A leucine ringed by charged side chains marks this site on an oxidoreductase from Alphaproteobacteria, offering a small hydrophobic foothold to an 84-residue helical minibinder. All structures and binding changes described here come from computation, not from experiment.

Target sequence, possibly one domain of the enzyme: MQLLDRTGTKTDVWTRSEGAAIGNLSHALVDWEALPDALRQKARDQRIGVTVPNHIRIAELKLVLRQLSLVSVAFPAFSDGRGFSLAKLIRNHGFTGTLRASGPLIADQFAYALSCGFDEIELPETSAVRQPIEQWLTAARRISHGYQRGYGDSRNILDQRRAARAAAG

Starting binder: SNLEQMVKLFMKIFRITGLGGETFSDEEVRKEFEVDREAVIDYIQEELKVSEEDAIKKYNFFVKNLSLFRMLYKKSKKQEEKEN

Co-folded model of the target and the binder:
Amino acid sequence: MQLLDRTGTKTDVWTRSEGAAIGNLSHALVDWEALPDALRQKARDQRIGVTVPNHIRIAELKLVLRQLSLVSVAFPAFSDGRGFSLAKLIRNHGFTGTLRASGPLIADQFAYALSCGFDEIELPETSAVRQPIEQWLTAARRISHGYQRGYGDSRNILDQRRAARAAAG
Amino acid sequence: SNLEQMVKLFMKIFRITGLGGETFSDEEVRKEFEVDREAVIDYIQEELKVSEEDAIKKYNFFVKNLSLFRMLYKKSKKQEEKEN
Repeated sequence: MQLLDRTGTKTDVWTRSEGAAIGNLSHALVDWEALPDALRQKARDQRIGVTVPNHIRIAELKLVLRQLSLVSVAFPAFSDGRGFSLAKLIRNHGFTGTLRASGPLIADQFAYALSCGFDEIELPETSAVRQPIEQWLTAARRISHGYQRGYGDSRNILDQRRAARAAAG
Repeated sequence: SNLEQMVKLFMKIFRITGLGGETFSDEEVRKEFEVDREAVIDYIQEELKVSEEDAIKKYNFFVKNLSLFRMLYKKSKKQEEKEN
């Protein structure tokens, strides 16, 4: 697996757990089915991330979003766009942690993934070999000048919604 | 029945959140659901297909009776473990 963001390749600080066996990991990544047990076990200073299928119900995910530092959305194929819609919903419900797209995306999708609220892409090795990092950065750059300005505005809107909700409550 | 429906719903909420277990006190669980009040109300609304007003009433009933619901969840989980 190859991890990249808008600046290039990066080291993954998250460790995949077998089931809910998070031990003393500082950044533990669990599957959706193991998340309840992982949350029950976690120490105060442990960060929990979750891998979710792209068809997960947002109503269920919302119950645990505040507890998560990473949400990794599975992309079964580059042609399955449900993960992009889910990312928008996750951000619109106030998630400020790391949002990852995981699967065989193609470089042409990078700018759109960023605009949907993804921070990073995790690629299988076959996808990473087919499109070197330069293609990914080039694809992001073609759109990023406009998206950089609009992306910042979108994040400000999310922060404003959170502030208004907190003030109302 | 309405009570059976409520029990099934809140057992599912406990399974999703992990807050039904013995690790947490009733006070800690109550605080967590109070922080996540809107998410819980939205979930009730979606699962039961009721109005926001009715979902709020069900949320309030759940929080008021939290100790009972947690006790039922713990017993249900122990029974499942014995059968598996």

Every substitution is in the binder. Each variant is built on and compared with the running best, initially the starting design.

## Variant 1

Binder Tyr43 rests on target Ala59, Glu60 and Leu63, Val35 on target Arg66, and Arg15 grazes target Pro36. What follows from phenylalanine in place of Arg15, leucine in place of Val35 and arginine in place of Tyr43?

Prediction: Predicted binding is far weaker, with no reliable placement on the target. Arginine may suit the hydrophobic patch poorly, though its effect is not isolated.

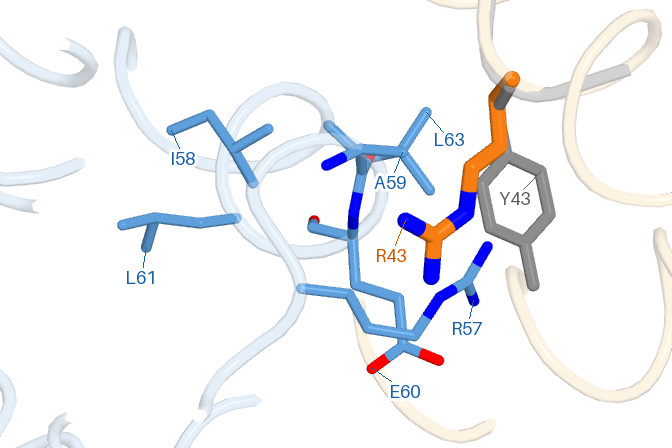
Arginine (orange) in place of Tyr43 (gray), overlaid on the earlier pose, with target residues including Ala59, Glu60 and Leu63 in blue. Each close-up shows one of several predicted models, with close polar atoms joined by dashes; the text follows the consensus of the predictions, so the two can differ.

## Variant 2

In the binder's loop, Phe24 lies against target Arg40, which Thr23 only brushes. What about methionine in place of Arg15, tyrosine in place of Thr23 and aspartate in place of Phe24?

Prediction: This variant is far less likely to bind, by the model. No dependable complex emerges, so contacts cannot identify the cause.

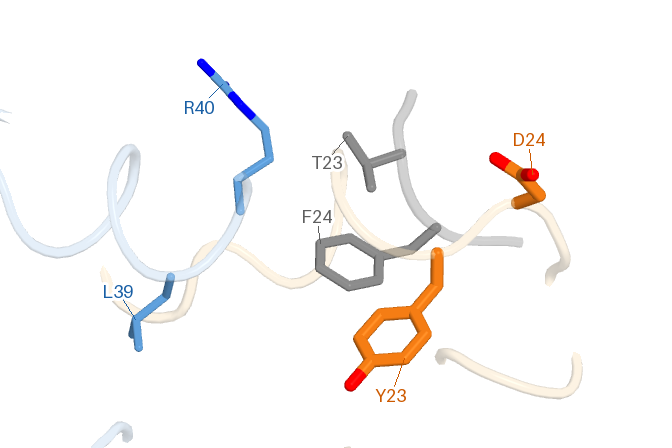
Aspartate in place of Phe24 and tyrosine in place of Thr23, near target Leu39 and Arg40.

## Variant 3

Binder Val35 touches target Arg66, while binder Leu66 and Lys75 lack lasting target contacts. How do isoleucine in place of Val35, isoleucine in place of Leu66 and glutamate in place of Lys75 fare?

Prediction: Predicted binding is stronger, and all three carry forward. Ile35 still meets target Arg66 and may cover its hydrocarbon stem better, but the other substitutions could contribute.

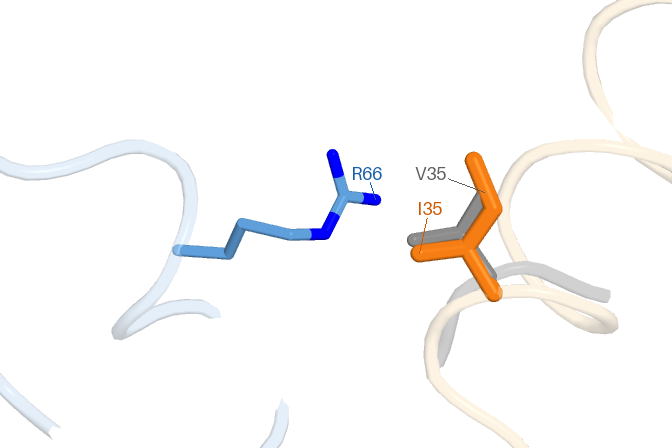
Isoleucine in place of Val35, beside target Arg66.

## Variant 4

Binder Glu46 and Glu47 form salt bridges with target Arg57. What does aspartate in place of each do?

Prediction: Predicted binding is about the same, and the running best stays. Both shorter acids reach Arg57, suggesting that charge matters more than length. Asp46 also touches target Ala59, while binder Lys12 loses its bridge to target Glu60.

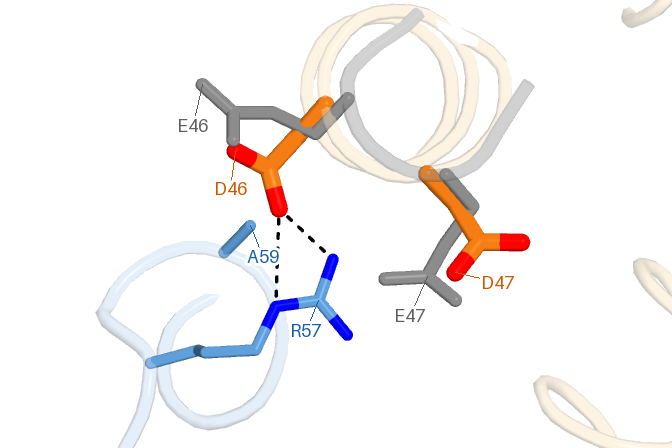
Aspartates in place of Glu46 and Glu47, with target Arg57 and Ala59.

## Variant 5

Binder Gly20, Val63 and Ser76 make no consistent contact with the target. What comes of alanine in place of Gly20, leucine in place of Val63 and lysine in place of Ser76?

Prediction: By the model, binding is less likely. The new residues also lack target partners, but binder Lys12 loses its bridge to target Glu60, suggesting an indirect effect.

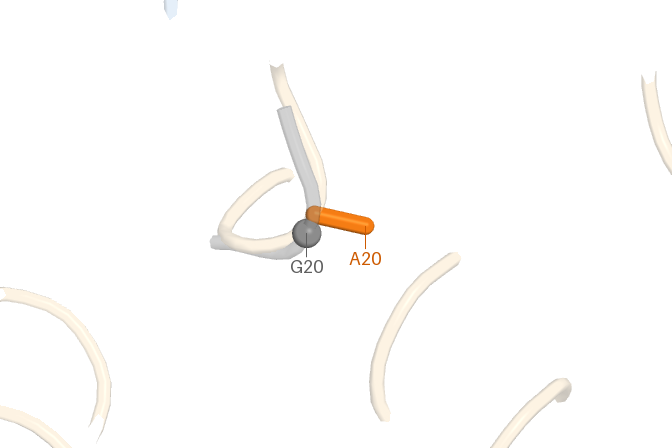
Alanine in place of Gly20, with no target residue nearby.

## Variant 6

What happens with alanine in place of Gly20 alone?

Prediction: Predicted binding is weaker, which the contacts do not explain. In this sequence, the loop may benefit from glycine's flexibility.

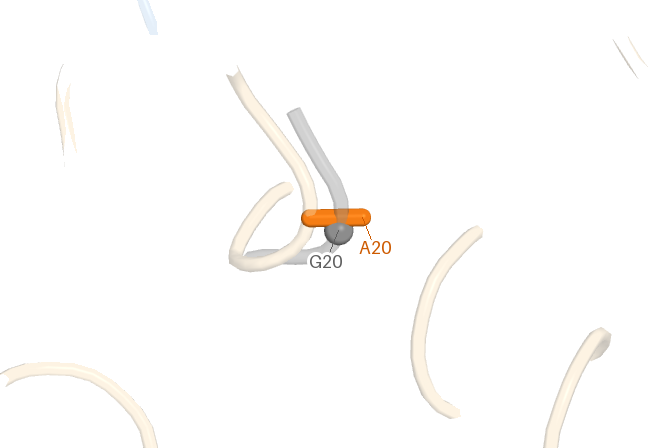
Alanine in place of Gly20, with no target residue close enough to draw.

## Variant 7

How does alanine in place of Gly20 fare alongside lysine in place of Ser76?

Prediction: The pair is less likely to bind, by the model. Neither engages the target, and binder Ile16 loses contact with target Trp32. The alanine alone could account for the decline.

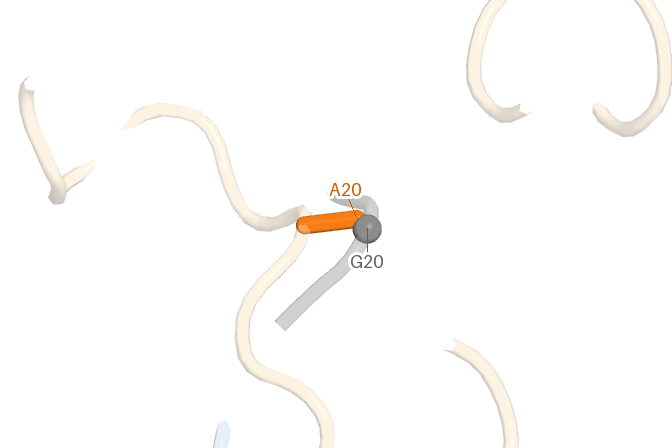
Alanine in place of Gly20, away from target residues.

## Variant 8

Binder Asp42 forms a salt bridge with target Lys62, beside Tyr43 on the hydrophobic patch. What results from tryptophan in place of Asp42 and methionine in place of Tyr43?

Prediction: Predicted binding is much weaker, and the binder shifts. Trp42 touches target Ile58, Ala59, Lys62 and His93, while Met43 keeps target Ala59 and Leu63 but loses Glu60. The added bulk apparently cannot replace the bridge and the tyrosine ring.

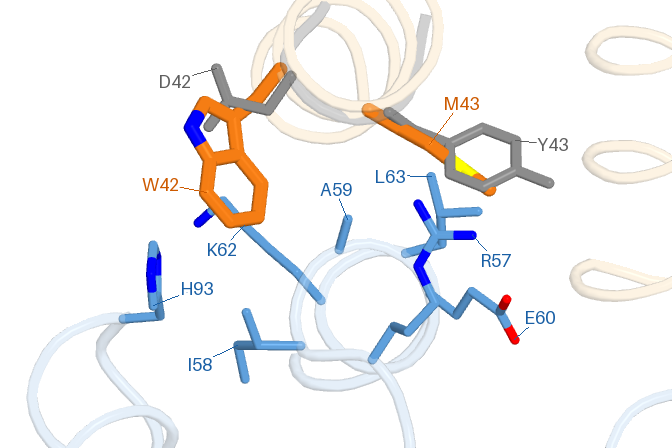
Tryptophan in place of Asp42 and methionine in place of Tyr43, near target Ala59, Lys62, Leu63 and His93.

## Variant 9

Binder Phe10, Gly20 and Gly21 have no regular target partners. What about methionine in place of Phe10 and alanine in place of both glycines?

Prediction: The model makes binding less likely. Ala21 reaches target Arg40, but altered loop flexibility or internal packing may outweigh that contact.

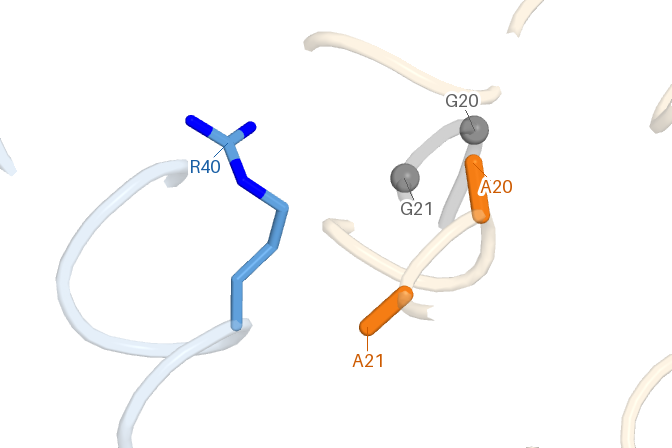
Alanines in place of Gly20 and Gly21, with target Arg40.

## Variant 10

Binder Phe24 leans on target Arg40. What does leucine in place of Phe24 do?

Prediction: Predicted binding is essentially unchanged, so phenylalanine stays. Leu24 has no lasting target contact, suggesting that the ring's contact contributes little.

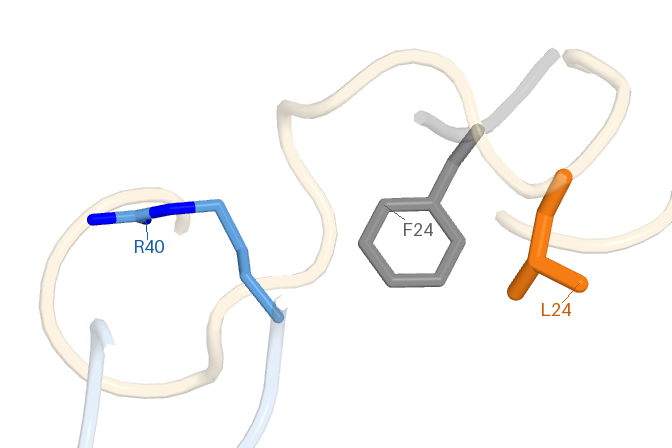
Leucine in place of Phe24, with target Arg40.

## Variant 11

Binder Arg15 only skims target Pro36. How does valine in place of Arg15 fare?

Prediction: Predicted binding weakens, although Val15 grazes the same proline. Contacts offer no explanation, but valine's branching near the backbone may unsettle the first helix.

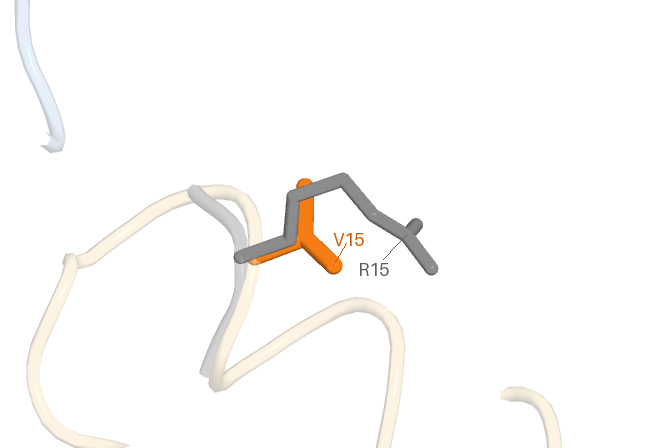
Valine in place of Arg15, with no target residue close enough to draw.

## Variant 12

Binder Lys12, Asp42 and Glu46 pair with target Glu60, Lys62 and Arg57, respectively. What follows from histidine in place of Lys12, glutamine in place of Asp42 and valine in place of Glu46?

Prediction: Binding is far less likely, by the model, which finds no convincing arrangement. Removing these complementary charges together probably undermines the interface.

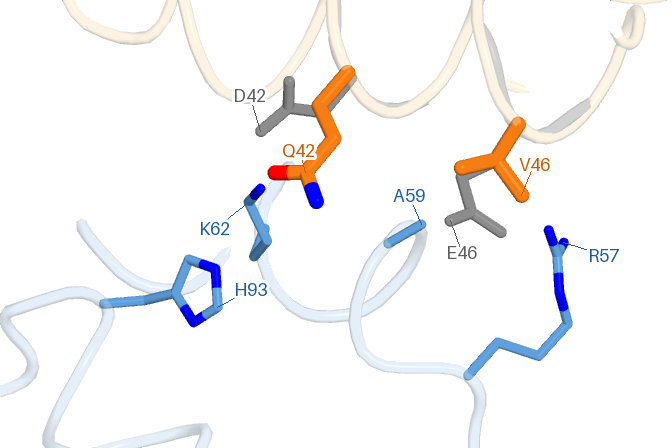
Glutamine in place of Asp42 and valine in place of Glu46, overlaid on the earlier pose near target Arg57 and Lys62.

## Variant 13

Binder Ala39 sits against target Lys62 and Leu63, Tyr43 covers the hydrophobic patch, and Arg15 brushes target Pro36. What about tyrosine in place of Arg15, leucine in place of Ala39 and asparagine in place of Tyr43?

Prediction: Predicted binding is far weaker, with the binder's position uncertain. Leucine may crowd the interface while asparagine leaves the patch uncovered, but neither is tested alone.

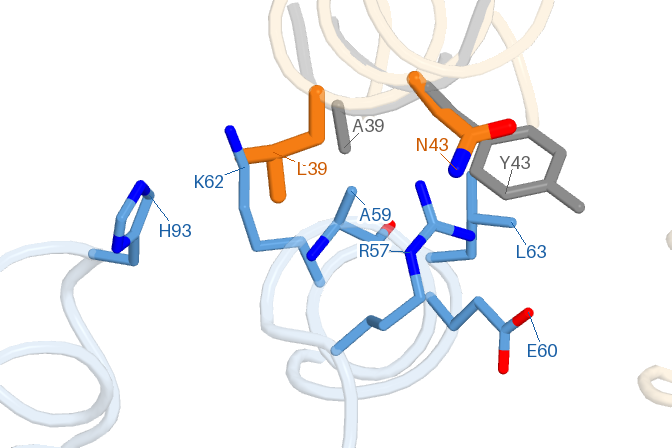
Asparagine in place of Tyr43 and leucine in place of Ala39, overlaid on the earlier pose near target Ala59, Lys62 and Leu63.

## Variant 14

Binder Ile16 nestles against target Trp32, Glu60 and Leu63. What does valine in place of Ile16 do?

Prediction: This variant is less likely to bind, by the model. Val16 keeps those partners, but binder Lys12 loses its bridge to target Glu60, and packing by binder Ala39 and Asp42 diminishes. The shorter side chain may subtly alter the fit.

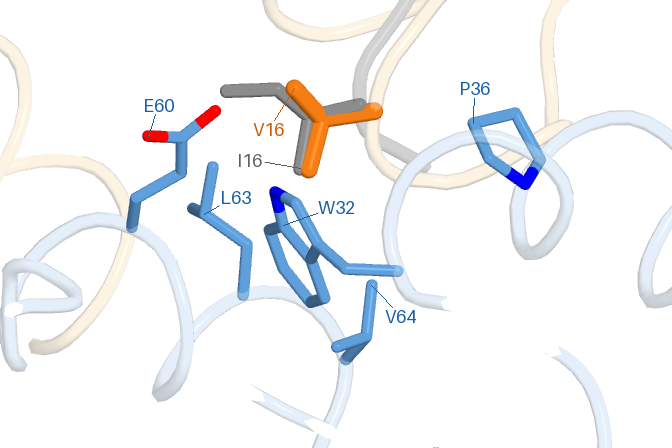
Valine in place of Ile16, near target Trp32, Glu60 and Leu63.

## Variant 15

Binder Thr23 grazes target Arg40, while Glu32 pairs with target Arg66 and hydrogen-bonds to target Gln67. How do glutamine in place of Thr23 and histidine in place of Glu32 fare?

Prediction: Predicted binding is stronger, and both join the running best. Gln23 hydrogen-bonds to the backbone of target Arg40. His32 hydrogen-bonds with target Arg66 and rests on target Gln67, which gains a backbone hydrogen bond with binder Thr17. Together, these bonds may outweigh the lost salt bridge and some lost packing elsewhere.

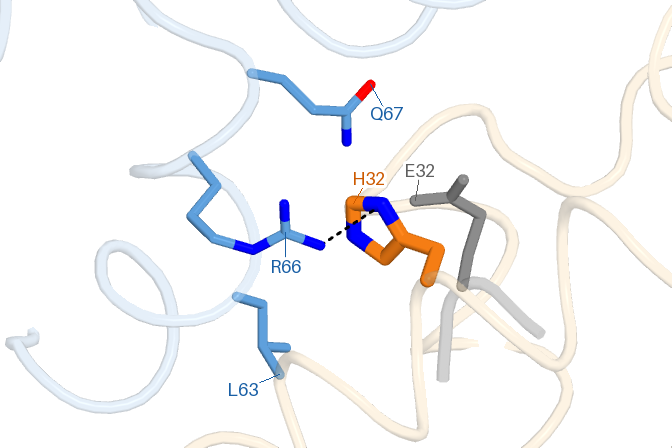
Histidine in place of Glu32, with target Leu63, Arg66 and Gln67.

## Variant 16

Binder Gln23 bonds to target Arg40, Ile35 meets target Arg66, and Tyr43 spans target Ala59, Glu60 and Leu63. What comes of threonine in place of Gln23, valine in place of Ile35 and leucine in place of Tyr43?

Prediction: By the model, binding becomes less likely. Val35 retains its partner, but Thr23 loses the hydrogen bond and Leu43 misses target Glu60. Either loss could contribute.

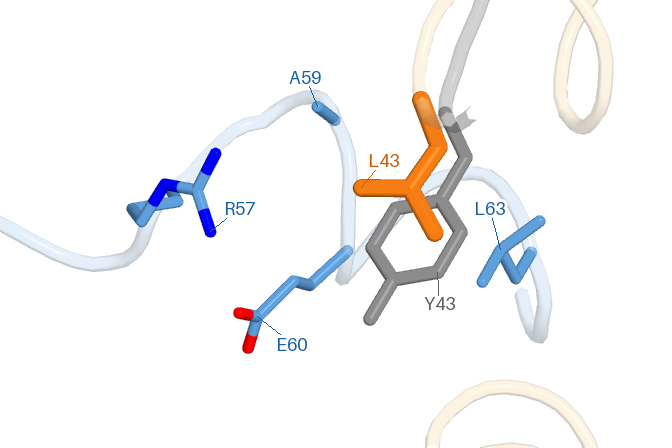
Leucine in place of Tyr43, near target Ala59, Glu60 and Leu63.

## Variant 17

Binder Gly20 still has no persistent target contact. What does alanine in place of Gly20 do in this running best?

Prediction: Predicted binding is stronger, and the substitution is kept. Ala20 gains no partner, but binder Gln23 adds backbone hydrogen bonds with target Lys42 and Arg44. Alanine may favor a loop shape that glutamine can exploit and the earlier threonine cannot.

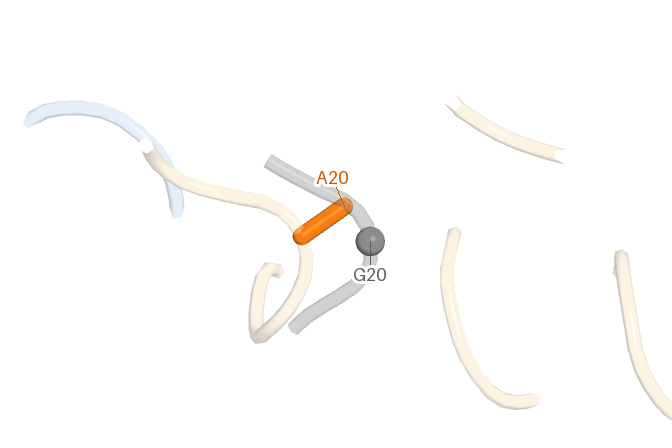
Alanine in place of Gly20, with no target residue in view.

## What the target wants

Variant 17 is the overall best, with far stronger predicted binding than the start. It combines Ala20, Gln23, His32, Ile35, Ile66 and Glu75.

Final binder: SNLEQMVKLFMKIFRITGLAGEQFSDEEVRKHFEIDREAVIDYIQEELKVSEEDAIKKYNFFVKNISLFRMLYKESKKQEEKEN

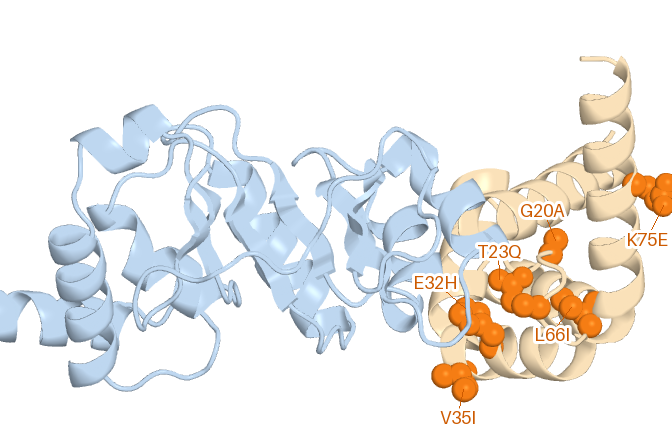
The final complex, with the target pale blue, the binder pale orange and side chains that differ from the start as orange spheres.

The predictions favor covering target Leu63 and its neighbors with binder Ile16 and aromatic Tyr43, beside a small Ala39. Around them, they favor complementary charges: binder acids at 36, 42, 46 and 47 facing target Arg66, Lys62 and Arg57, and binder Lys12 facing target Glu60. The best modelled design also sets His32 and Ile35 against target Arg66 and uses Gln23 to reach the target's backbone.

The predictions disfavor valine at binder position 15 or 16 and removing several salt bridges at once. Every variant lacking Tyr43 fares worse, though each has other substitutions too. Alanine at binder position 20 is favored only once Gln23 and His32 are present, so a substitution's predicted value can depend on the rest of the design.